# Side-chain replacements in a minibinder against a SocA domain protein

The target is a type II toxin-antitoxin system antitoxin SocA domain-containing protein from Flavobacteriales.

Target sequence: MDKKIAFEYFVNKLYTWYDSQFNSVENNDFSTLKVLKLLFFCSAIEASEDEKSLLDDPFNNFYAMPYGHVESDIYNSIRKKELSYFTIDNTNTVLKNAPNFDGLSNEIKKNIDSSFSKLLEINDHLFLMTPLELVELSHLWYSWRYYYSQAKEGGAFSAKIPNSIIKSEEKILFV

Starting binder sequence: GKAETMARQVDDHITRMYAHIDAWRAAIRSGKMTDEERAAFEKRIREPRLESADLFEQVFNMIFGELNN

Co-folded model of the target and the binder:
Amino acid sequence: MDKKIAFEYFVNKLYTWYDSQFNSVENNDFSTLKVLKLLFFCSAIEASEDEKSLLDDPFNNFYAMPYGHVESDIYNSIRKKELSYFTIDNTNTVLKNAPNFDGLSNEIKKNIDSSFSKLLEINDHLFLMTPLELVELSHLWYSWRYYYSQAKEGGAFSAKIPNSIIKSEEKILFV
Amino acid sequence: GKAETMARQVDDHITRMYAHIDAWRAAIRSGKMTDEERAAFEKRIREPRLESADLFEQVFNMIFGELNN
Repeated sequence: MDKKIAFEYFVNKLYTWYDSQFNSVENNDFSTLKVLKLLFFCSAIEASEDEKSLLDDPFNNFYAMPYGHVESDIYNSIRKKELSYFTIDNTNTVLKNAPNFDGLSNEIKKNIDSSFSKLLEINDHLFLMTPLELVELSHLWYSWRYYYSQAKEGGAFSAKIPNSIIKSEEKILFV
Repeated sequence: GKAETMARQVDDHITRMYAHIDAWRAAIRSGKMTDEERAAFEKRIREPRLESADLFEQVFNMIFGELNN
């Protein structure tokens, strides 16, 4: 599964949502840090041990880093400028090419749509929080607190988070 | 070393981050902020993204080098 196209499908939902709310999508604040935090919440919110989810396919490589959970393959793709439809930098997200998601499986689209809607249902302010507030929110999760502390004890700045930990923990979308 | 210096910079930044967020919440809860004060405070919270982004990129580049080694 091409993780990058699934990620850009998610970004397109954020981009489209922002435009629907404000009619000025060029003024969005979907910076790299903010989008990475929101990707985690989207990937985790419906994750459970009972069924496959976005944590199983495709966003299965989350690390605990100083500023919260990071899907390292996605951050690497952003940093290397490997995205096809969007440019994401430290300030915002810009559409550079009309998206085409025909190559993305319907199951992945459905799972992203469901989780995106679930985030809005639980906290309709989430997508408007500042990047630092989203970092603070991510720091409340056991998966970050435990695995980042383990990294620090070992003299490192990151640790891989087992997906089973994210699947089983309390999902926290409010500070 | 360089890693210890970066760790201290990250810890310091996270401490300031929480202080900014707490101050923002206290100001909102007080109900005493003028519209000007609110705008200025929001600007400070949102604009440090460039400094935070620079530190974030430095930290990630260090981590990325570790993961690739």

All complexes here are computer models, and every binding outcome is predicted from them rather than measured.

## Candidate 1

Q: Would isoleucine in place of His13 and tyrosine in place of Phe60 make the starting binder better?

A: Probably not; it looks worse, and no reliable complex emerges. In the starting binder, His13 on helix 1 hydrogen-bonds to target Tyr67, while Phe60 on helix 2 rests against target Met65, Val70 and Tyr75. Isoleucine cannot form that bond, and tyrosine may bury a polar hydroxyl, so either could be responsible.

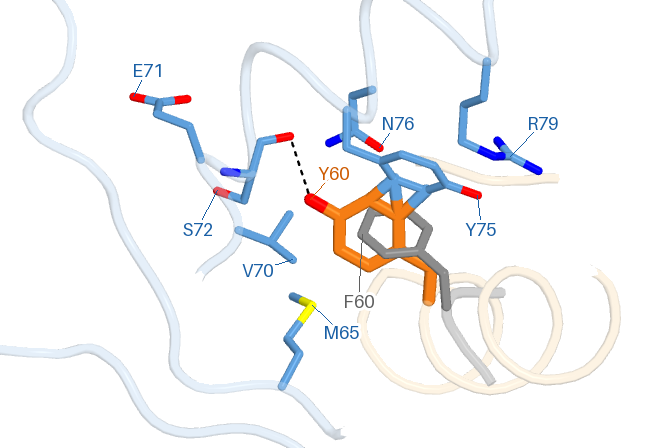
Tyrosine (orange) in place of binder Phe60 (gray), with target residues including Met65, Val70 and Tyr75 in blue. Dashes in these pictures mark polar contacts in a single prediction; the discussion ignores those that don't recur across predictions.

## Candidate 2

Q: Would methionine in place of both Ile21 and Glu66 strengthen the binder's grip?

A: No, predicted binding stays roughly where it was. On helix 1, Met21 keeps isoleucine's contacts with target Leu132 and Glu136 and adds Glu133, to no evident benefit. Loop position 66 only grazes target Phe157 with either side chain.

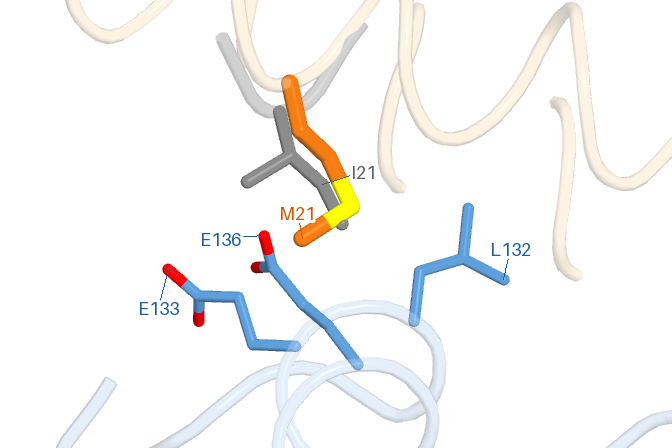
Methionine in place of binder Ile21, beside target Leu132, Glu133 and Glu136.

## Candidate 3

Q: If you tried aspartate in place of Glu57 in the binder, what would you anticipate?

A: Essentially no change in predicted binding. Both acids sit on helix 2 at the fringe of the interface, brushing target Tyr75. Elsewhere, binder Phe64 gains contact with that tyrosine, and binder Arg46 loses its salt bridge to target Asp29.

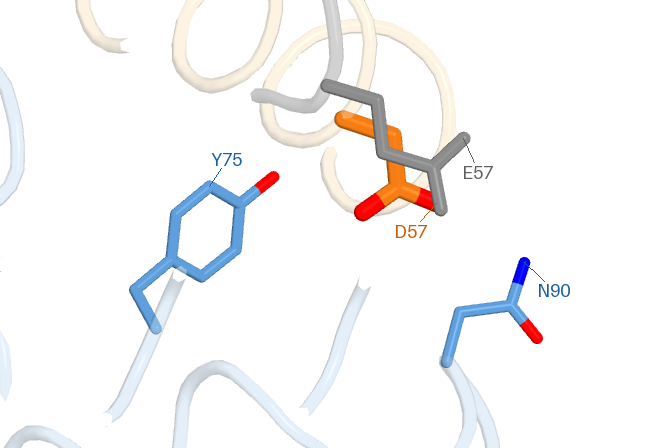
Aspartate in place of binder Glu57, near target Tyr75 and Asn90.

## Candidate 4

Q: Does glutamine in place of Arg49, with tyrosine in place of Glu57, raise, lower or preserve binding?

A: It is predicted to preserve it. Both helix 2 positions go from marginal to real contact: Gln49 meets target Leu132, while Tyr57 hydrogen-bonds to target Thr32 and lies against Tyr75 and Asn90. Extra contacts alone need not improve a design.

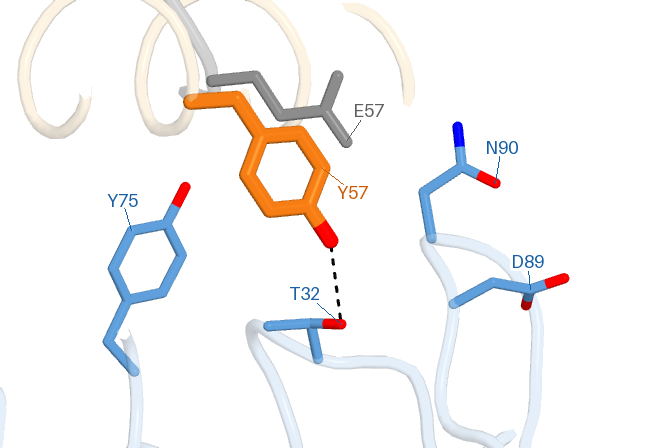
Tyrosine in place of binder Glu57, with target Thr32, Tyr75, Asp89 and Asn90.

## Candidate 5

Q: Does glutamine in place of Arg25 leave the target bound more firmly than the running best does?

A: No, less firmly in the prediction, with no dependable placement of the binder. Arg25 on helix 1 forms a salt bridge with target Glu136, which also lies close to binder Asp22. Neutral glutamine probably gives up the attraction and leaves the repulsion between those acids uncompensated.

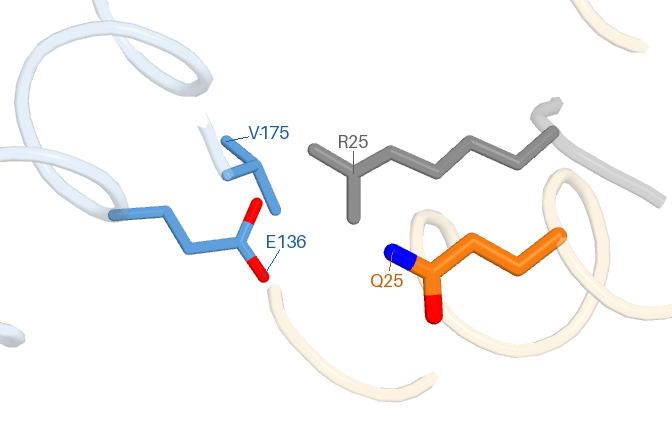
Glutamine in place of binder Arg25, with target Glu136 and Val175.

## Candidate 6

Q: Should I expect arginine in place of Trp24 and leucine in place of Val59 to leave binding intact, or change it?

A: Expect a change for the worse, so the starting design remains the running best. Trp24 on helix 1 hardly reaches target Glu133, while Val59 on helix 2 sits against target Pro66. The new complex is too uncertain to read. Leucine may crowd the proline, or tryptophan may support the binder's own fold.

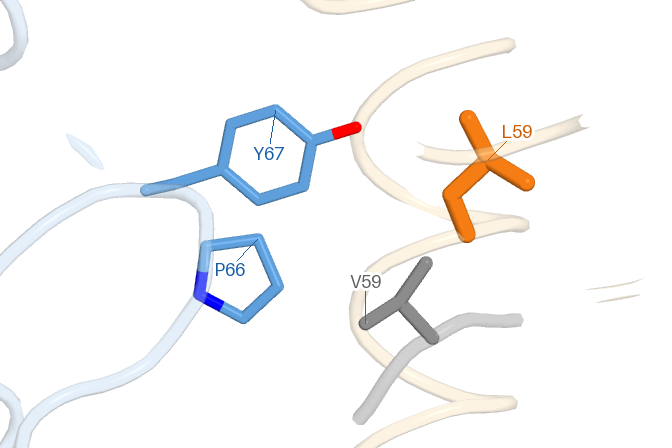
Leucine in place of binder Val59, beside target Pro66 and Tyr67.

## Candidate 7

Q: Would serine in place of Arg49 and methionine in place of Ser52 make the binder better?

A: Probably, yes; predicted binding improves, and this becomes the running best. Ser52 on helix 2 has no lasting target contact, whereas Met52 reaches target Leu33, Tyr67, Pro131, Leu132 and Val135. Binder Ile14 and Leu55 also settle against Tyr67, although binder Arg46 loses its salt bridge. Because Ser49 stays peripheral, flexible methionine filling a hydrophobic pocket is the likelier cause, but neither replacement is tested alone.

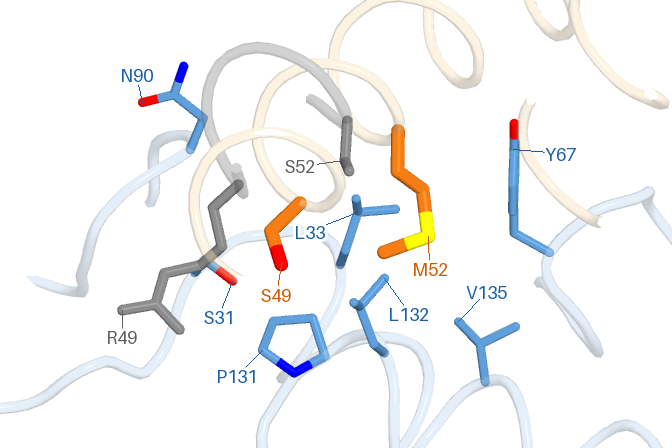
Methionine in place of binder Ser52 and serine in place of Arg49, with target residues including Leu33, Tyr67, Pro131, Leu132 and Val135.

## Candidate 8

Q: Would serine in place of Met6 and alanine in place of Met17 strengthen the binder's grip?

A: No, the modelled grip weakens greatly, and the binder finds no convincing position. On helix 1, Met6 covers target Phe157, and Met17 covers target Leu132 and Val135. The shorter side chains presumably surrender hydrophobic packing at both sites, though their shares of the loss cannot be separated.

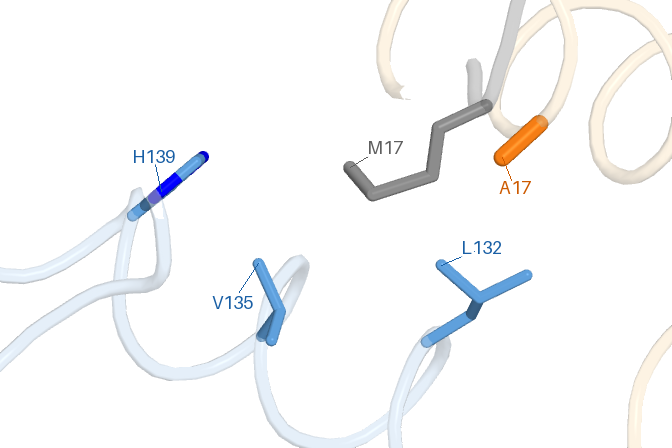
Alanine in place of binder Met17, with target Leu132, Val135 and His139.

## Candidate 9

Q: If you tried phenylalanine in place of both Tyr18 and Leu55, what would you anticipate for binding?

A: A steep predicted decline, without a trustworthy complex. Tyr18 on helix 1 lies against target Glu136 and hydrogen-bonds to His139; Leu55 on helix 2 touches target Tyr67. Removing the hydroxyl at 18 probably breaks that bond, and a rigid ring at 55 may fit poorly.

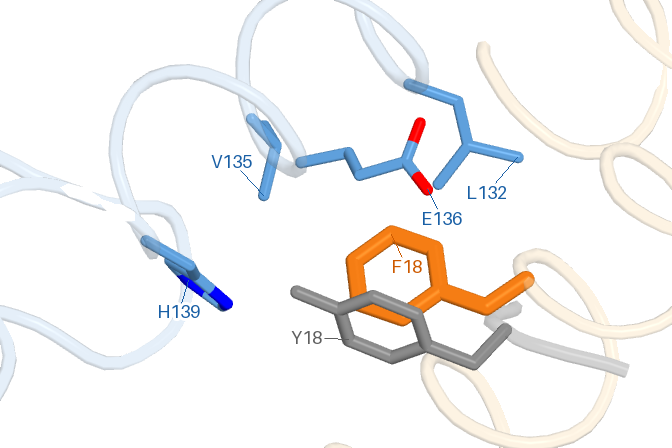
Phenylalanine in place of binder Tyr18, with target Leu132, Val135, Glu136 and His139.

## Candidate 10

Q: Does isoleucine in place of His13, with threonine in place of Phe64, raise, lower or preserve binding?

A: It lowers predicted binding sharply, leaving the new contacts uncertain. Isoleucine again cannot hydrogen-bond to target Tyr67, and threonine removes a helix 2 ring that rests on target Ser72. Both candidates carrying Ile13 fare worse, which suggests the histidine matters without isolating its effect.

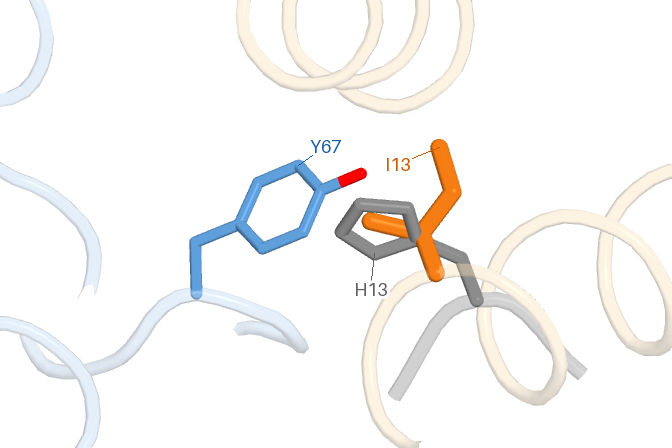
Isoleucine in place of binder His13, beside target Tyr67.

## Candidate 11

Q: Do leucine in place of Ala7 and tryptophan in place of Ile14 hold the target more firmly than the running best does?

A: No, far less firmly by prediction, with no clear binding arrangement. Along helix 1, Ala7 already meets target Phe157, and Ile14 fits against target Pro66 and Tyr67. Extra bulk at either position may push the helix away from these target loops.

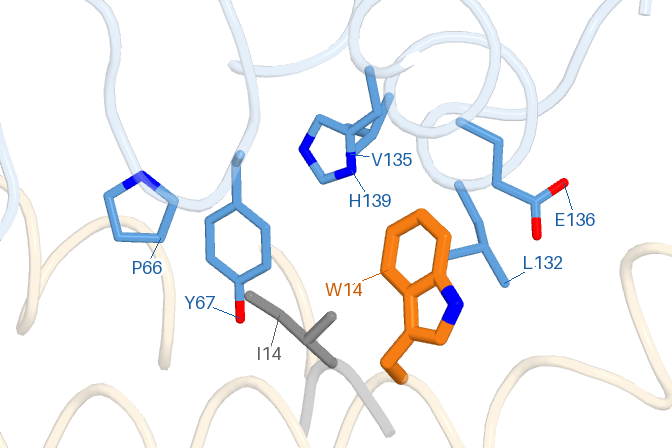
Tryptophan in place of binder Ile14, with target residues including Pro66, Tyr67 and His139.

## Candidate 12

Q: Should I expect histidine in place of Ile21 to leave binding intact, or change it?

A: Expect a change for the worse. His21 retains contact with target Leu132 and Glu136, reaches Glu133 and even hydrogen-bonds to Glu136, while binder Pro48 loses touch with Leu132. Since methionine is tolerated here in candidate 2, a nonpolar side chain may be worth more than the added bond.

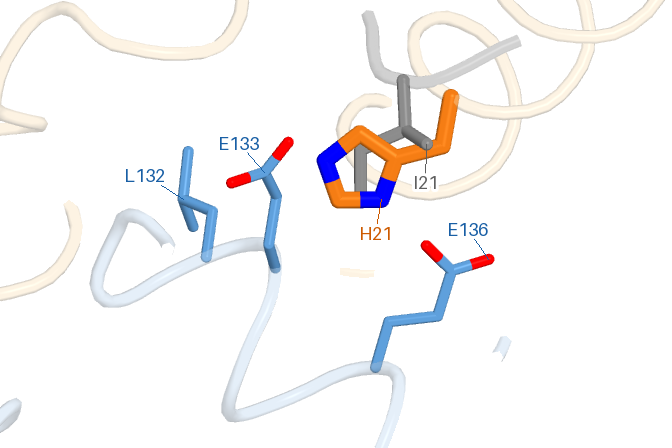
Histidine in place of binder Ile21, beside target Leu132, Glu133 and Glu136.

## Candidate 13

Q: Would valine in place of Ile63 make the binder better?

A: Probably, yes; computed binding improves, and Val63 joins the running best. Near the end of helix 2, it touches target Phe157 and Ser158 just as isoleucine does. The gains lie elsewhere: binder Ala53 meets target Asn90, binder Phe64 meets target Met65, and the backbone of binder Gly65 hydrogen-bonds to target Arg79. The smaller side chain may let the helix seat more closely.

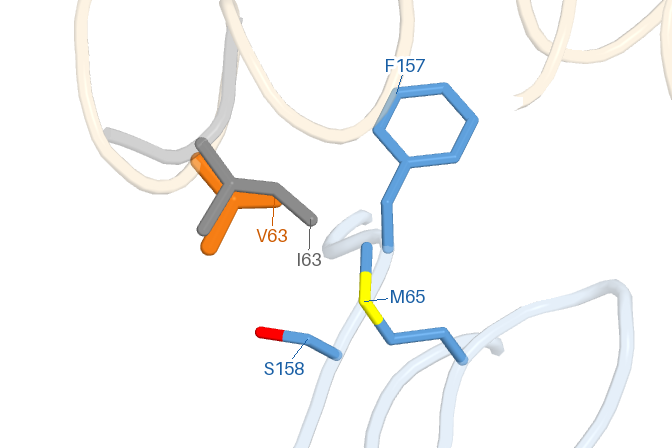
Valine in place of binder Ile63, with target Met65, Phe157 and Ser158.

## Candidate 14

Q: Would glycine in place of Leu55 strengthen the binder's grip?

A: No, the predicted grip is much weaker. Packing against target Tyr67 at this position nearly vanishes. Binder Ile45, Met52 and Gly65 also lose contacts with target Leu132, Pro131 and Arg79, respectively. Glycine probably both leaves a gap and loosens helix 2.

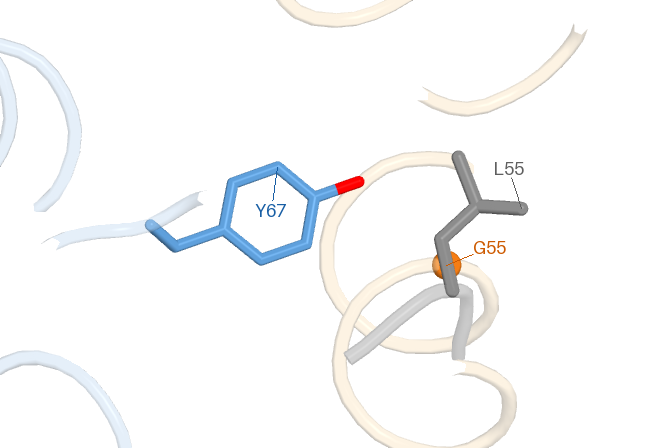
Glycine in place of binder Leu55, beside target Tyr67.

## Candidate 15

Q: If you tried glycine in place of Ala3 and valine in place of Arg46, what would you anticipate?

A: Essentially no change in modelled binding, and neither is kept. Position 3, at the start of helix 1, skims target Phe157 either way. Arg46 on helix 2 now scarcely reaches target Asp29, so valine's lack of contact seems to cost little.

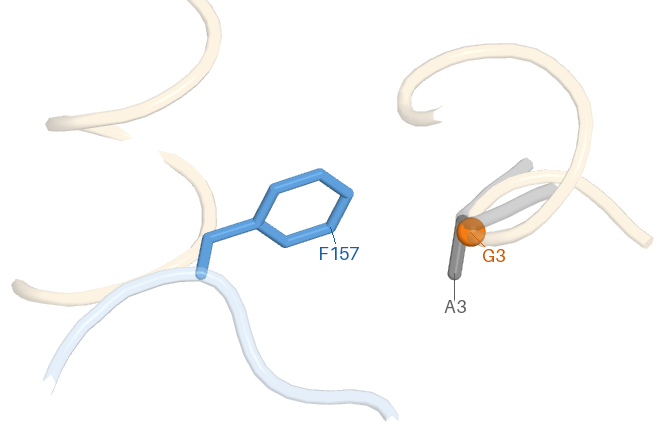
Glycine in place of binder Ala3, near target Phe157.

## Candidate 16

Q: Does isoleucine in place of Met52, with glutamine in place of Phe60, raise, lower or preserve binding?

A: It lowers predicted binding greatly. Shorter, branched Ile52 makes no stable contact with the pocket methionine fills. Phe60 in the running best spans target Met65, Ser72, Tyr75, Asn76 and Arg79, whereas Gln60 keeps only Tyr75. Both losses plausibly contribute.

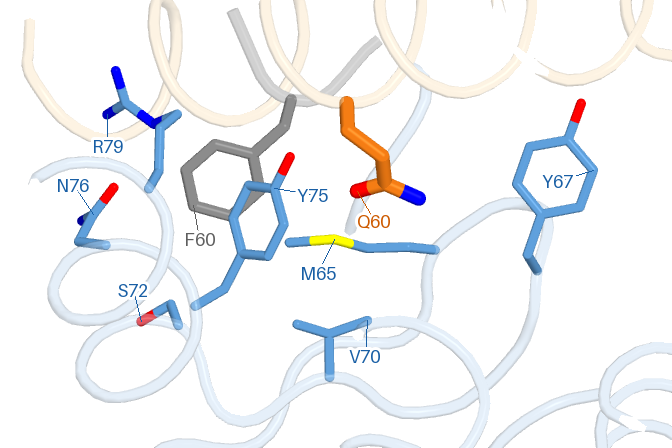
Glutamine in place of binder Phe60, with target residues including Met65, Ser72, Tyr75, Asn76 and Arg79.

## Candidate 17

Q: Do aspartate in place of Ile45 and leucine in place of Pro48 hold the target more firmly than the running best does?

A: Yes, far more firmly in the prediction, and both are kept. Asp45 gives up isoleucine's contact with target Leu132 but stays against Thr130 and adds a hydrogen bond to it. Leu48 touches target Leu132 as proline does. The new bond may help, as may relieving helix 2 of a helix-disrupting proline; the pair leaves the credit unresolved.

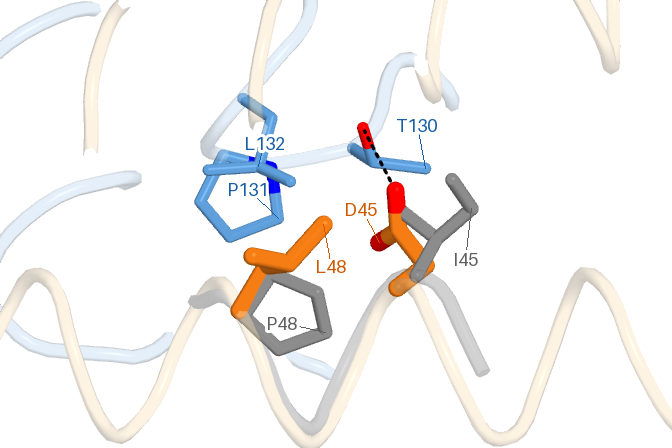
Aspartate in place of binder Ile45 and leucine in place of Pro48, with target Thr130, Pro131 and Leu132.

## What this target wants from a binder

Candidate 17 is the overall best and is predicted to bind far better than the start. It carries forward Asp45, Leu48, Ser49, Met52 and Val63.

Final binder sequence: GKAETMARQVDDHITRMYAHIDAWRAAIRSGKMTDEERAAFEKRDRELSLEMADLFEQVFNMVFGELNN

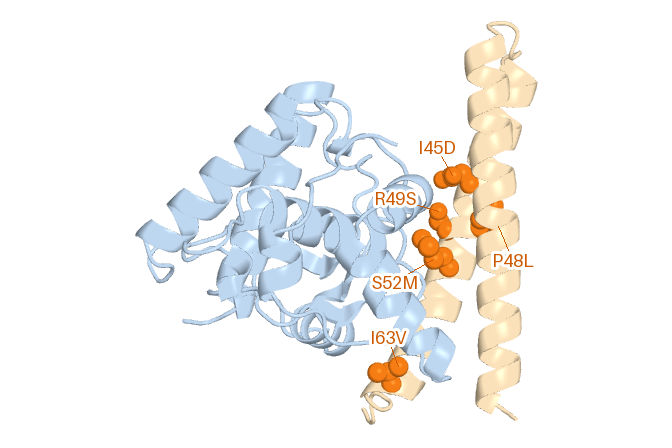
The final complex, with the target pale blue, the binder pale orange and side chains that differ from the start as orange spheres.

The predictions favor a closely fitted hydrophobic face. On binder helix 2, that means long, flexible Met52 in the pocket around target Leu33 and Pro131, Leu55 against target Tyr67, aromatic Phe56 and Phe60 over target Met65 and Tyr75, and compact valines at 59 and 63 near target Phe157. On helix 1, Met6 and small Ala7 meet target Phe157, Ile14 meets target Pro66 and Tyr67, and nonpolar Met17 and Ile21 cover target Leu132.

They also favor specific polar partners: binder His13 with target Tyr67, Tyr18 with target His139, positive Arg25 with target Glu136, and Asp45 with target Thr130, alongside helix-friendly Leu48 in the binder.

The predictions argue against neutralizing binder Arg25, stripping Leu55 of its side chain or putting histidine at 21. Paired replacements also caution against shortening the interface methionines or enlarging snug residues such as Ala7 and Ile14. The replacements tried at peripheral binder positions 3, 46, 57 and 66 offer little predicted gain.